# Mutations in an antibody Fv modelled against a viral KTSC domain-containing protein

The target is a viral KTSC domain-containing protein, possibly represented here by a single domain.

Target sequence: MNKQEILNEFRKKQYFAFSFQKADGSVRYALGTNDNEYISKYWNPSKEGGYEEPEDVVRYFDVDANAWRSFRVDRFISMEPY

The site comprises strand residues A17, F18, S19, Q21, V27, Y29, A30, L31 and I77 to E80, together with loop residues V63, D64, P81 and Y82. The binder is an antibody Fv.

Starting design: VH: QVQLTESGPGLVAPSQSLSITCTVSGFSLTFYDDHWVRQPPGKGLEWLVVIHSNGQTNYNSALKSRLSISKDNSKSQVFLKMNSLQTDDTAMYYCARDIFLRYWGQGTTLTVSS VL: DIELTQSPATLSVTPGDSVSLSCRASQSVGKYLHWYQQKSHESPRLLIKYRSVLESGIPSRFSGSGSGTDFTLSINSVETEDFGMYFCQQYKTLPGTFGGGTKLEIK

Co-folded model of the target and the binder:
């Protein structure tokens, strides 16, 4: 699955669950969100300017961390269905 | 509709091996985790094993030496093997899919008896 | 492994009563706690995911709440079809573990 396919699936839901493999080989279960009202409570995009995301990484807003997190595209495992 | 169907031997003698198959219809296996869960008669649910979409597996540590899971994506099948069966392995065996175990089969009963 | 302790083991109620079922985790599982219903001779059915998100098709009389270690499944005005077993499950870390269950039975 390539980066754009993952991003397209994440955009189908306001809240989305998925899993990926961490560098140590363990599996991380994560809950992400696209809810701008939620994200704005913890992050101010005007301070960061024009962030450009690396092609081999997906960035998502993590509901447990209340912060942006990322994972490598080649370490994506699974997600809940649309 | 997603449908999971378990099939297995039903009755097996102690010390023998179990092989059961979960056949899935209505989905590709590309982005889903597949699990096996068992339930002894009148008791709770015991998680056994998962096979992830990338082929990685994780096992219940108490049963790890006796279990193996595999899948054949071309046939939409997930396989469980359990060795060295004893009478306390008697249970309903379910396959389930998704991170939340949203989809369950109807289960297949295994009885381990002489 | 994370242990889940469900209480009470059995809860006897009359239809129309409101009830709460408890699940306690041995360590924090955040929001990664799910609830299942299992009626007699049936497979488990997902009721609630992410601690409080109702699964599609589940009646609104079911709700979930809690913290990272203490979780509650609530049923407002129990109906006759609600009697059966209820299990919590965590998947914050593998192995994904189930609680021992609570039997909801008619008084």
């Amino acid at each position: 699955m390539n980066k754009q396919e993952i991003l397209n699936e994440f955009r189908k839901k306001q809240y989305f669950a998925f899993s990926f493999q961490k560098a140590d080989g363990s599996v991380r279960y994560a809950l992400g969100t696209n809810d701008n009202e939620y994200i704005s409570k913890y992050w101010n995009p005007s301070k960061e300017g024009g962030y450009e995301e690396p092609e081999d990484v997906v960035r998502y807003f993590d509901v447990d961390a209340n912060a942006w997190r990322s994972f490598r595209v080649d370490r994506f495992i699974s997600m809940e269905p649309y | 509709q997603v449908q999971l169907t378990e099939s297995g031997p039903g009755l097996v003698a102690p010390s023998q091996s179990l092989s059961i198959t979960c056949t899935v219809s209505g989905f590709s296996l590309t982005f889903y985790d597949d699990h096996w869960v068992r339930q002894p008669p009148g008791k709770g649910l015991e998680w056994l094993v998962v096979i992830h979409s990338n082929g990685q597996t994780n096992y219940n540590s108490a049963l790890k030496s006796r279990l193996s899971i595999s899948k054949d994506n071309s046939k939409s099948q997930v396989f469980l093997k359990m060795n060295s069966l004893q009478t306390d392995d008697t249970a309903m065996y379910y396959c389930a899919r998704d991170i939340f175990l949203r989809y369950w089969g109807q289960g297949t009963t295994l009885t381990v008896s002489s | 492994d994370i242990e889940l302790t469900q209480s009470p083991a059995t809860l006897s109620v009359t239809p129309g009563d409101s009830v709460s079922l408890s699940c306690r985790a041995s360590q924090s599982v955040g929001k990664y706690l799910h609830w299942y219903q299992q009626k007699s001779h049936e497979s488990p059915r997902l009721l609630i995911k992410y601690r409080s998100v109702l699964e599609s098709g589940i009646p609104s009389r079911f709700s979930g709440s809690g913290s990272g270690t203490d979780f509650t499944l609530s049923i407002n005005s129990v109906e006759t079809e609600d009697f059966g077993m209820y299990f919590c499950q965590q998947y914050k870390t593998l192995p994904g573990t189930f609680g021992g269950g609570t039997k909801l039975e008619i008084k």

Binder residues carry the prefix H: (heavy chain) or L: (light chain) and are numbered sequentially along each chain; unprefixed residues belong to the target. All structures and binding outcomes are computed, not measured in the laboratory. Each round mutates the running best, initially the starting design, which the model cannot place reliably on the target.

## Round 1: H:F100H

H:F100H, in CDR-H3, has no predicted effect on binding. The pose is uncertain with either phenylalanine or the smaller, more polar histidine, so contacts offer no explanation. The starting design remains the running best.

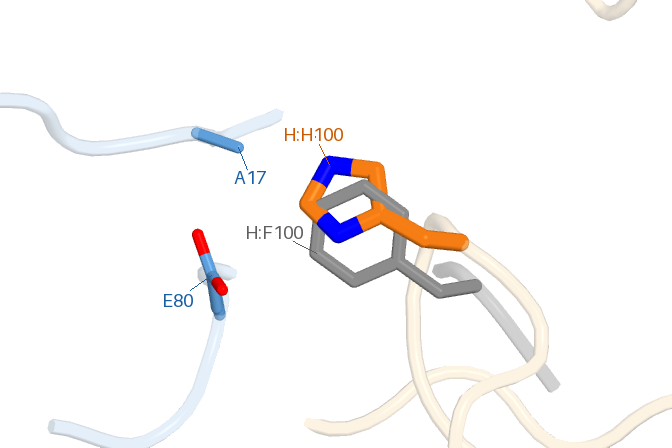
H:F100H near A17 and E80, with the old side chain in gray, the new one in orange and target residues in blue. These views use one predicted model apiece and draw its polar contacts as dashes; a bond that most other predictions lack is treated as absent in the text.

## Round 2: L:Y32F

With L:Y32F, in CDR-L1, the Fv is predicted to bind more tightly. A well-defined pose appears, in which the phenylalanine rests against Y29, A30, L31 and D64. The mutation removes only a hydroxyl, which may be costly to bury against this largely nonpolar patch, although the tyrosine has no reliable pose for comparison. The mutation is carried forward.

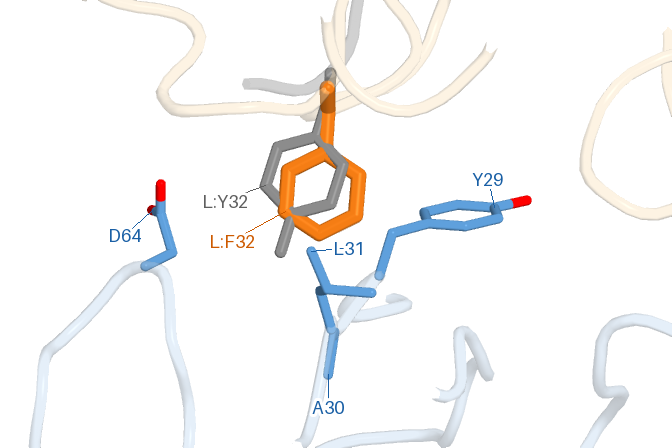
L:Y32F with Y29, A30, L31 and D64.

## Round 3: H:I99Y

Modelled binding of the H:I99Y variant is severely impaired. In the running best, this CDR-H3 isoleucine sits against F18, Y29 and E80; with tyrosine, the model no longer settles on a pose. The space probably accommodates a compact aliphatic group but not a long aromatic one. Isoleucine stays.

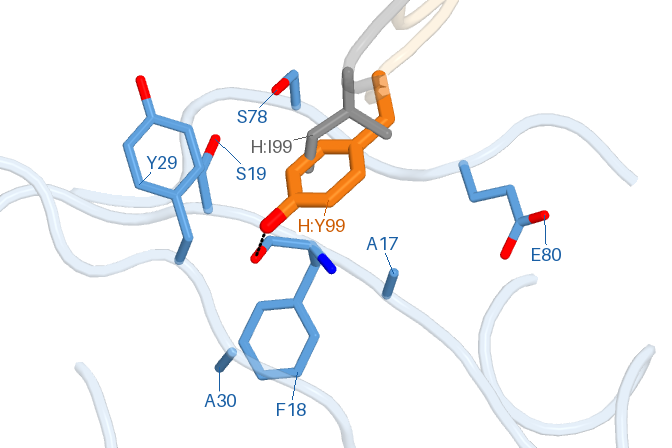
H:I99Y with A17, F18, S19, Y29, A30, S78 and E80.

## Round 4: H:Q56L

The predicted affinity of the H:Q56L variant is higher than that of the running best. The CDR-H2 glutamine hydrogen-bonds to Q21 and the G25 backbone, whereas leucine only grazes Q21, G25 and V27. Elsewhere, H:I99 exchanges contact with E80 for contact with M79.

The contacts do not readily explain the gain. One possibility is that the hydrogen bonds fail to repay the cost of stripping water from the glutamine. Leucine is adopted.

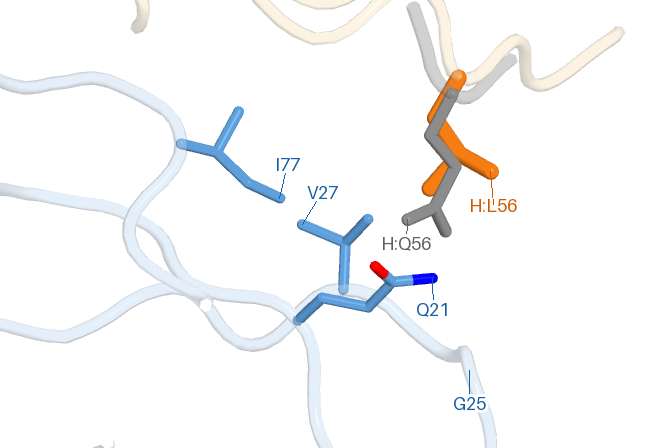
H:Q56L with Q21, G25, V27 and I77.

## Round 5: H:I99V and L:F32P

Together, H:I99V and L:F32P are computed to be strongly unfavorable. Valine keeps the isoleucine's contacts with F18, Y29 and M79. Proline gives up the phenylalanine's contacts with Y29, A30 and L31 and only brushes D64. L:Y50 also loses a hydrogen bond to E80, while H:Y103 gains contact with P81, and L:K31 with V63 and D64.

Loss of the aromatic ring is the likelier cause, but neither mutation is tested alone. Both are discarded.

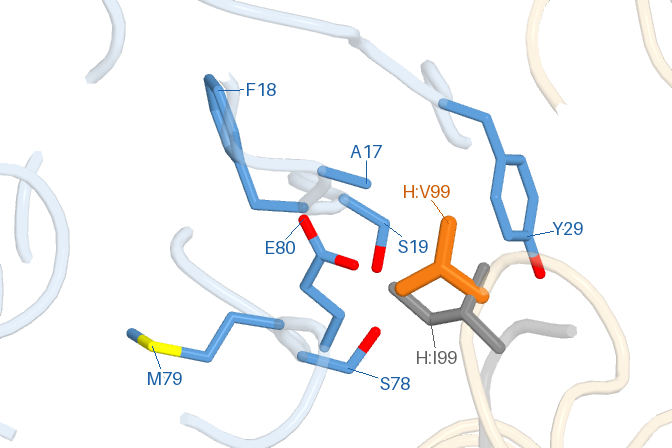
H:I99V with A17, F18, S19, Y29, S78, M79 and E80.

## Round 6: L:L94F

With L:L94F, in CDR-L3, the Fv is predicted to bind about as tightly as the running best. Leucine touches Y29, and the larger phenylalanine reaches V27 as well. Y29 also gains a hydrogen bond from H:D33 and contact with H:H52. The position appears to tolerate extra bulk without benefiting from it, and leucine is retained.

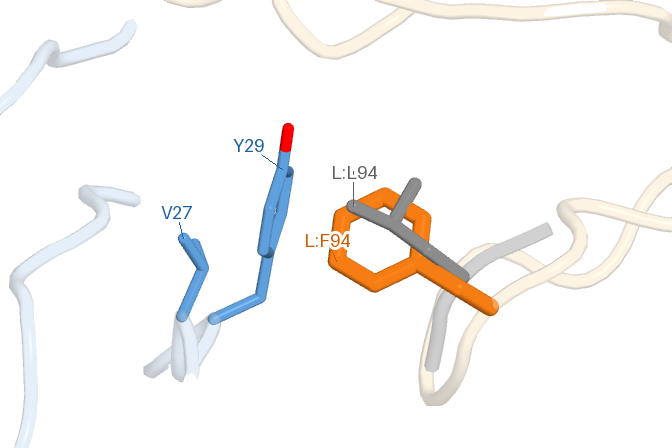
L:L94F with V27 and Y29.

## Round 7: H:F100W

Modelled binding of the H:F100W variant is essentially unchanged. Tryptophan lies against A17 and E80, just as phenylalanine does, so the larger ring system finds no new partner. The running best keeps phenylalanine.

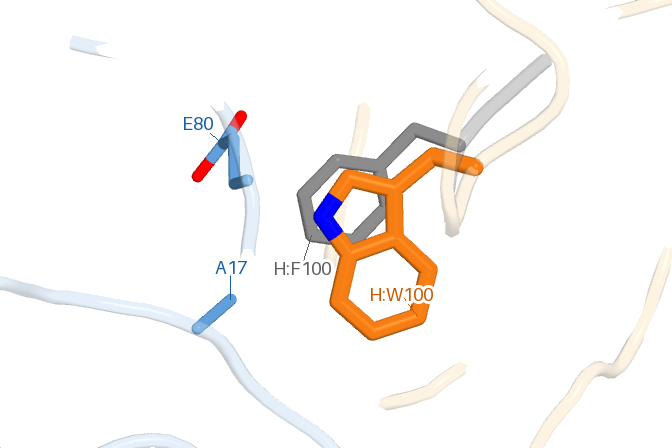
H:F100W with A17 and E80.

## Round 8: L:K31I

The L:K31I variant has a higher predicted affinity than the running best. The CDR-L1 lysine contributes a backbone hydrogen bond to D64. Isoleucine preserves that bond and adds packing against L31, V63 and D64. Elsewhere, H:R102 gains contact with E80, while H:F100 loses A17 and L:F32 loses L31.

Although D64 is acidic, the lysine forms no salt bridge with it, and the neighboring leucine and valine probably favor a hydrophobic partner. Isoleucine joins the running best.

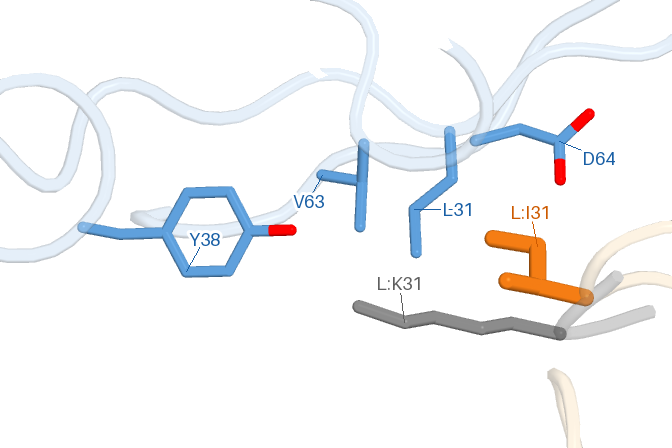
L:K31I with L31, Y38, V63 and D64.

## Round 9: H:R102Q

H:R102Q, in CDR-H3, is predicted to be highly unfavorable. Arginine lies against E80 and forms a salt bridge with it; the shorter, neutral glutamine contacts P81 instead. The pose shifts, breaking the salt bridge between L:K49 and E80 and separating H:I99 from F18 and H:H52 from V27. These wider losses suggest that the arginine helps to orient the whole Fv. The mutation is rejected.

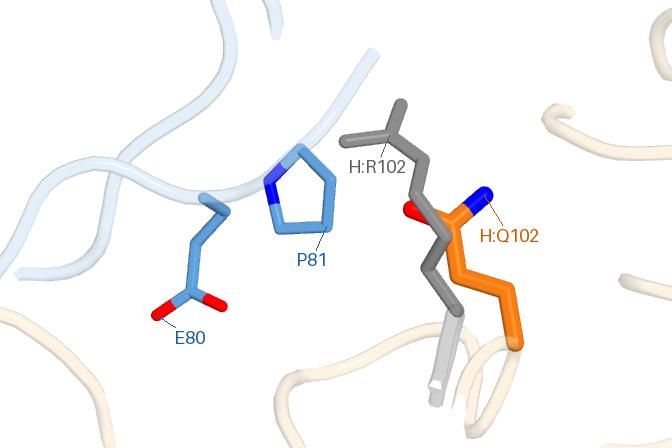
H:R102Q with E80 and P81.

## Round 10: L:I31Y

With L:I31Y, the Fv is expected to bind much like the running best. Tyrosine still covers L31 and V63 but loses both the packing and the backbone hydrogen bond with D64. L:F32 trades D64 for L31, and L:Y50 loses contact with L31. Covering the hydrophobic pair, which both isoleucine and tyrosine do, may be what matters here. Isoleucine stays.

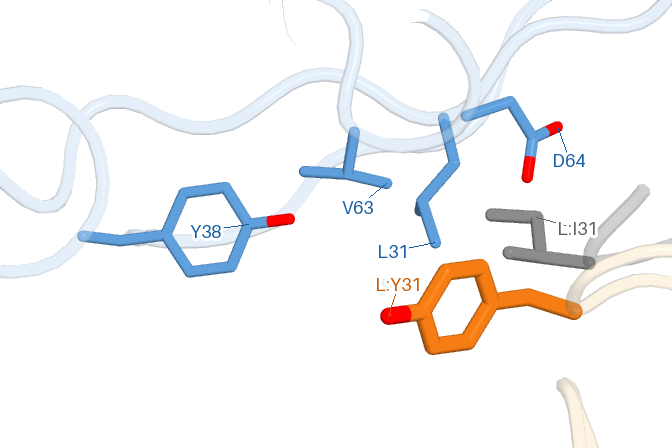
L:I31Y with L31, Y38, V63 and D64.

## Round 11: H:L56R

Modelled binding of the H:L56R variant is greatly impaired. Leucine only skims Q21 and V27, whereas arginine presses against both and hydrogen-bonds to the G25 backbone. H:H52 meanwhile loses contact with V27.

Glutamine and arginine both bond to G25, yet both fare worse than leucine, suggesting that polar groups cost more here than they return. Arginine may also crowd out H:H52. Leucine is retained.

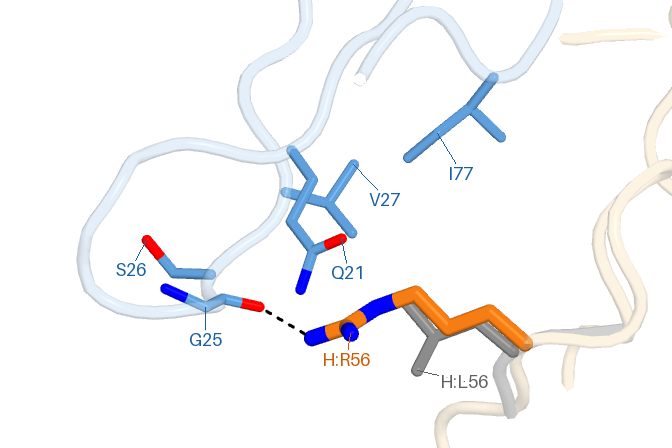
H:L56R with Q21, G25, S26, V27 and I77.

## Round 12: H:H52R

The predicted affinity of the H:H52R variant is far below that of the running best. The CDR-H2 histidine nestles against V27 and I77, but arginine leaves the pose undetermined. A long, charged side chain is plausibly a poor match for these hydrophobic residues. Histidine stays.

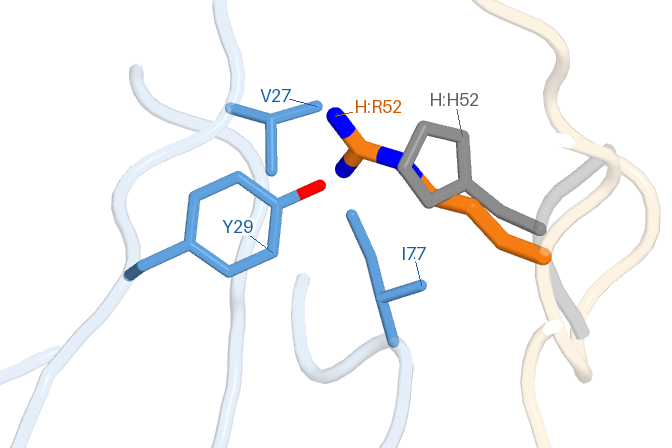
H:H52R, laid onto the earlier design's pose, with V27, Y29 and I77.

## Round 13: H:F31S and H:D98S

Combining H:F31S (CDR-H1) with H:D98S (CDR-H3) is computed to be favorable. The phenylalanine contacts M1, F76 and S78 and forms a main-chain hydrogen bond with M79; its serine replacement makes only glancing contact with S78 and M79. At H:98, aspartate touches P81, whereas serine hydrogen-bonds to E80.

E80 also gains contact with H:Y32 and a hydrogen bond from the H:I99 backbone, and H:L56 settles against Q21. H:D33 loses its hydrogen bond to S78, H:H52 its contact with I77, and H:R102 its packing against E80.

Removing a negative charge near E80 could explain the gain, as could a closer approach allowed by the smaller H:31. The effects cannot be separated, and both mutations are carried forward.

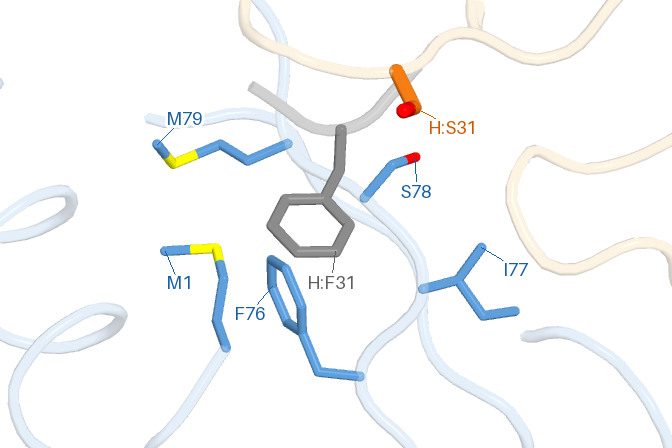
H:F31S with M1, F76, I77, S78 and M79.

## Round 14: H:D33E

With H:D33E, in CDR-H1, the Fv is predicted to bind about as well as the running best. Both acids hydrogen-bond to Y29, and the longer glutamate also leans against it. With the charge and the bond preserved, the extra methylene seems to matter little. Aspartate is kept.

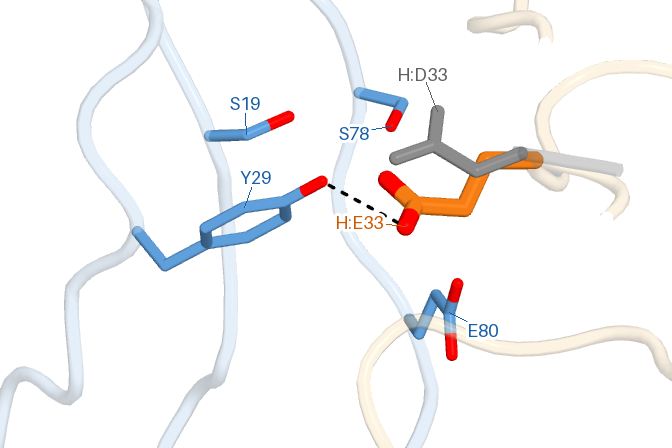
H:D33E with S19, Y29, S78 and E80.

## Round 15: L:Y91N

Modelled binding of the L:Y91N variant is improved. Tyrosine and asparagine both contact Y29 from CDR-L3. After the mutation, H:D33 also packs against Y29, while L:L94 no longer does. The smaller side chain may relieve crowding, but the contacts alone do not establish a cause. Asparagine is adopted.

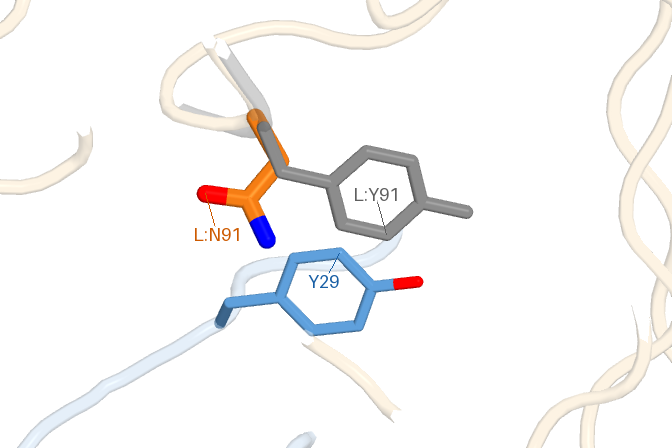
L:Y91N with Y29.

## The resulting design

The best design overall carries H:F31S, H:Q56L, H:D98S, L:K31I, L:Y32F and L:Y91N. Its predicted binding is far better than that of the starting design, and its interface is modelled with confidence.

Final design: VH: QVQLTESGPGLVAPSQSLSITCTVSGFSLTSYDDHWVRQPPGKGLEWLVVIHSNGLTNYNSALKSRLSISKDNSKSQVFLKMNSLQTDDTAMYYCARSIFLRYWGQGTTLTVSS VL: DIELTQSPATLSVTPGDSVSLSCRASQSVGIFLHWYQQKSHESPRLLIKYRSVLESGIPSRFSGSGSGTDFTLSINSVETEDFGMYFCQQNKTLPGTFGGGTKLEIK

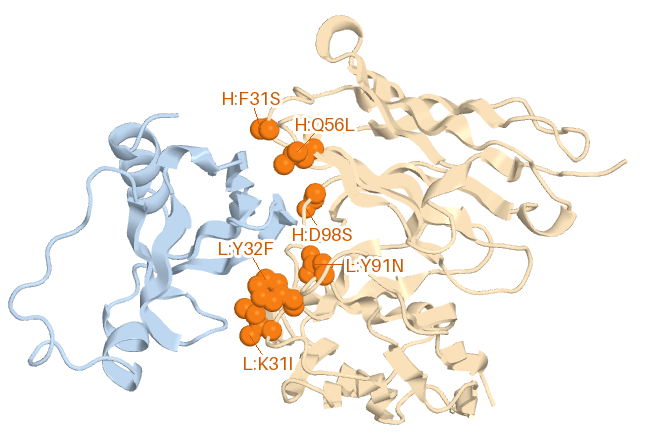
The whole final complex, with the target in pale blue, the binder in pale orange and side chains that differ from the start as orange spheres.

## What the predictions favor

The predictions favor close, mostly nonpolar packing around Y29 and its neighbors. This means phenylalanine at L:32, isoleucine at H:99, histidine at H:52, and asparagine in place of tyrosine at L:91, with an acid at H:33 hydrogen-bonding to Y29. On either side, L31 and V63 suit isoleucine or tyrosine at L:31, and the Q21 edge suits leucine at H:56. L:K92 supplies a salt bridge to D64, though this position is untested.

Around E80, the predictions favor hydrogen-bond donors: serine at H:98, supported only in combination with serine at H:31, and the H:I99 backbone. Arginine is preferred at H:102, where it pairs with E80 earlier and bonds to the backbone of P81 and Y82 in the final model.

The substitutions to avoid are tyrosine at H:99, arginine at H:52 or H:56, glutamine at H:102, and probably proline at L:32. Larger side chains at H:33, H:100 and L:94 bring no predicted benefit, and extra contacts or hydrogen bonds alone do not reliably signal a better design.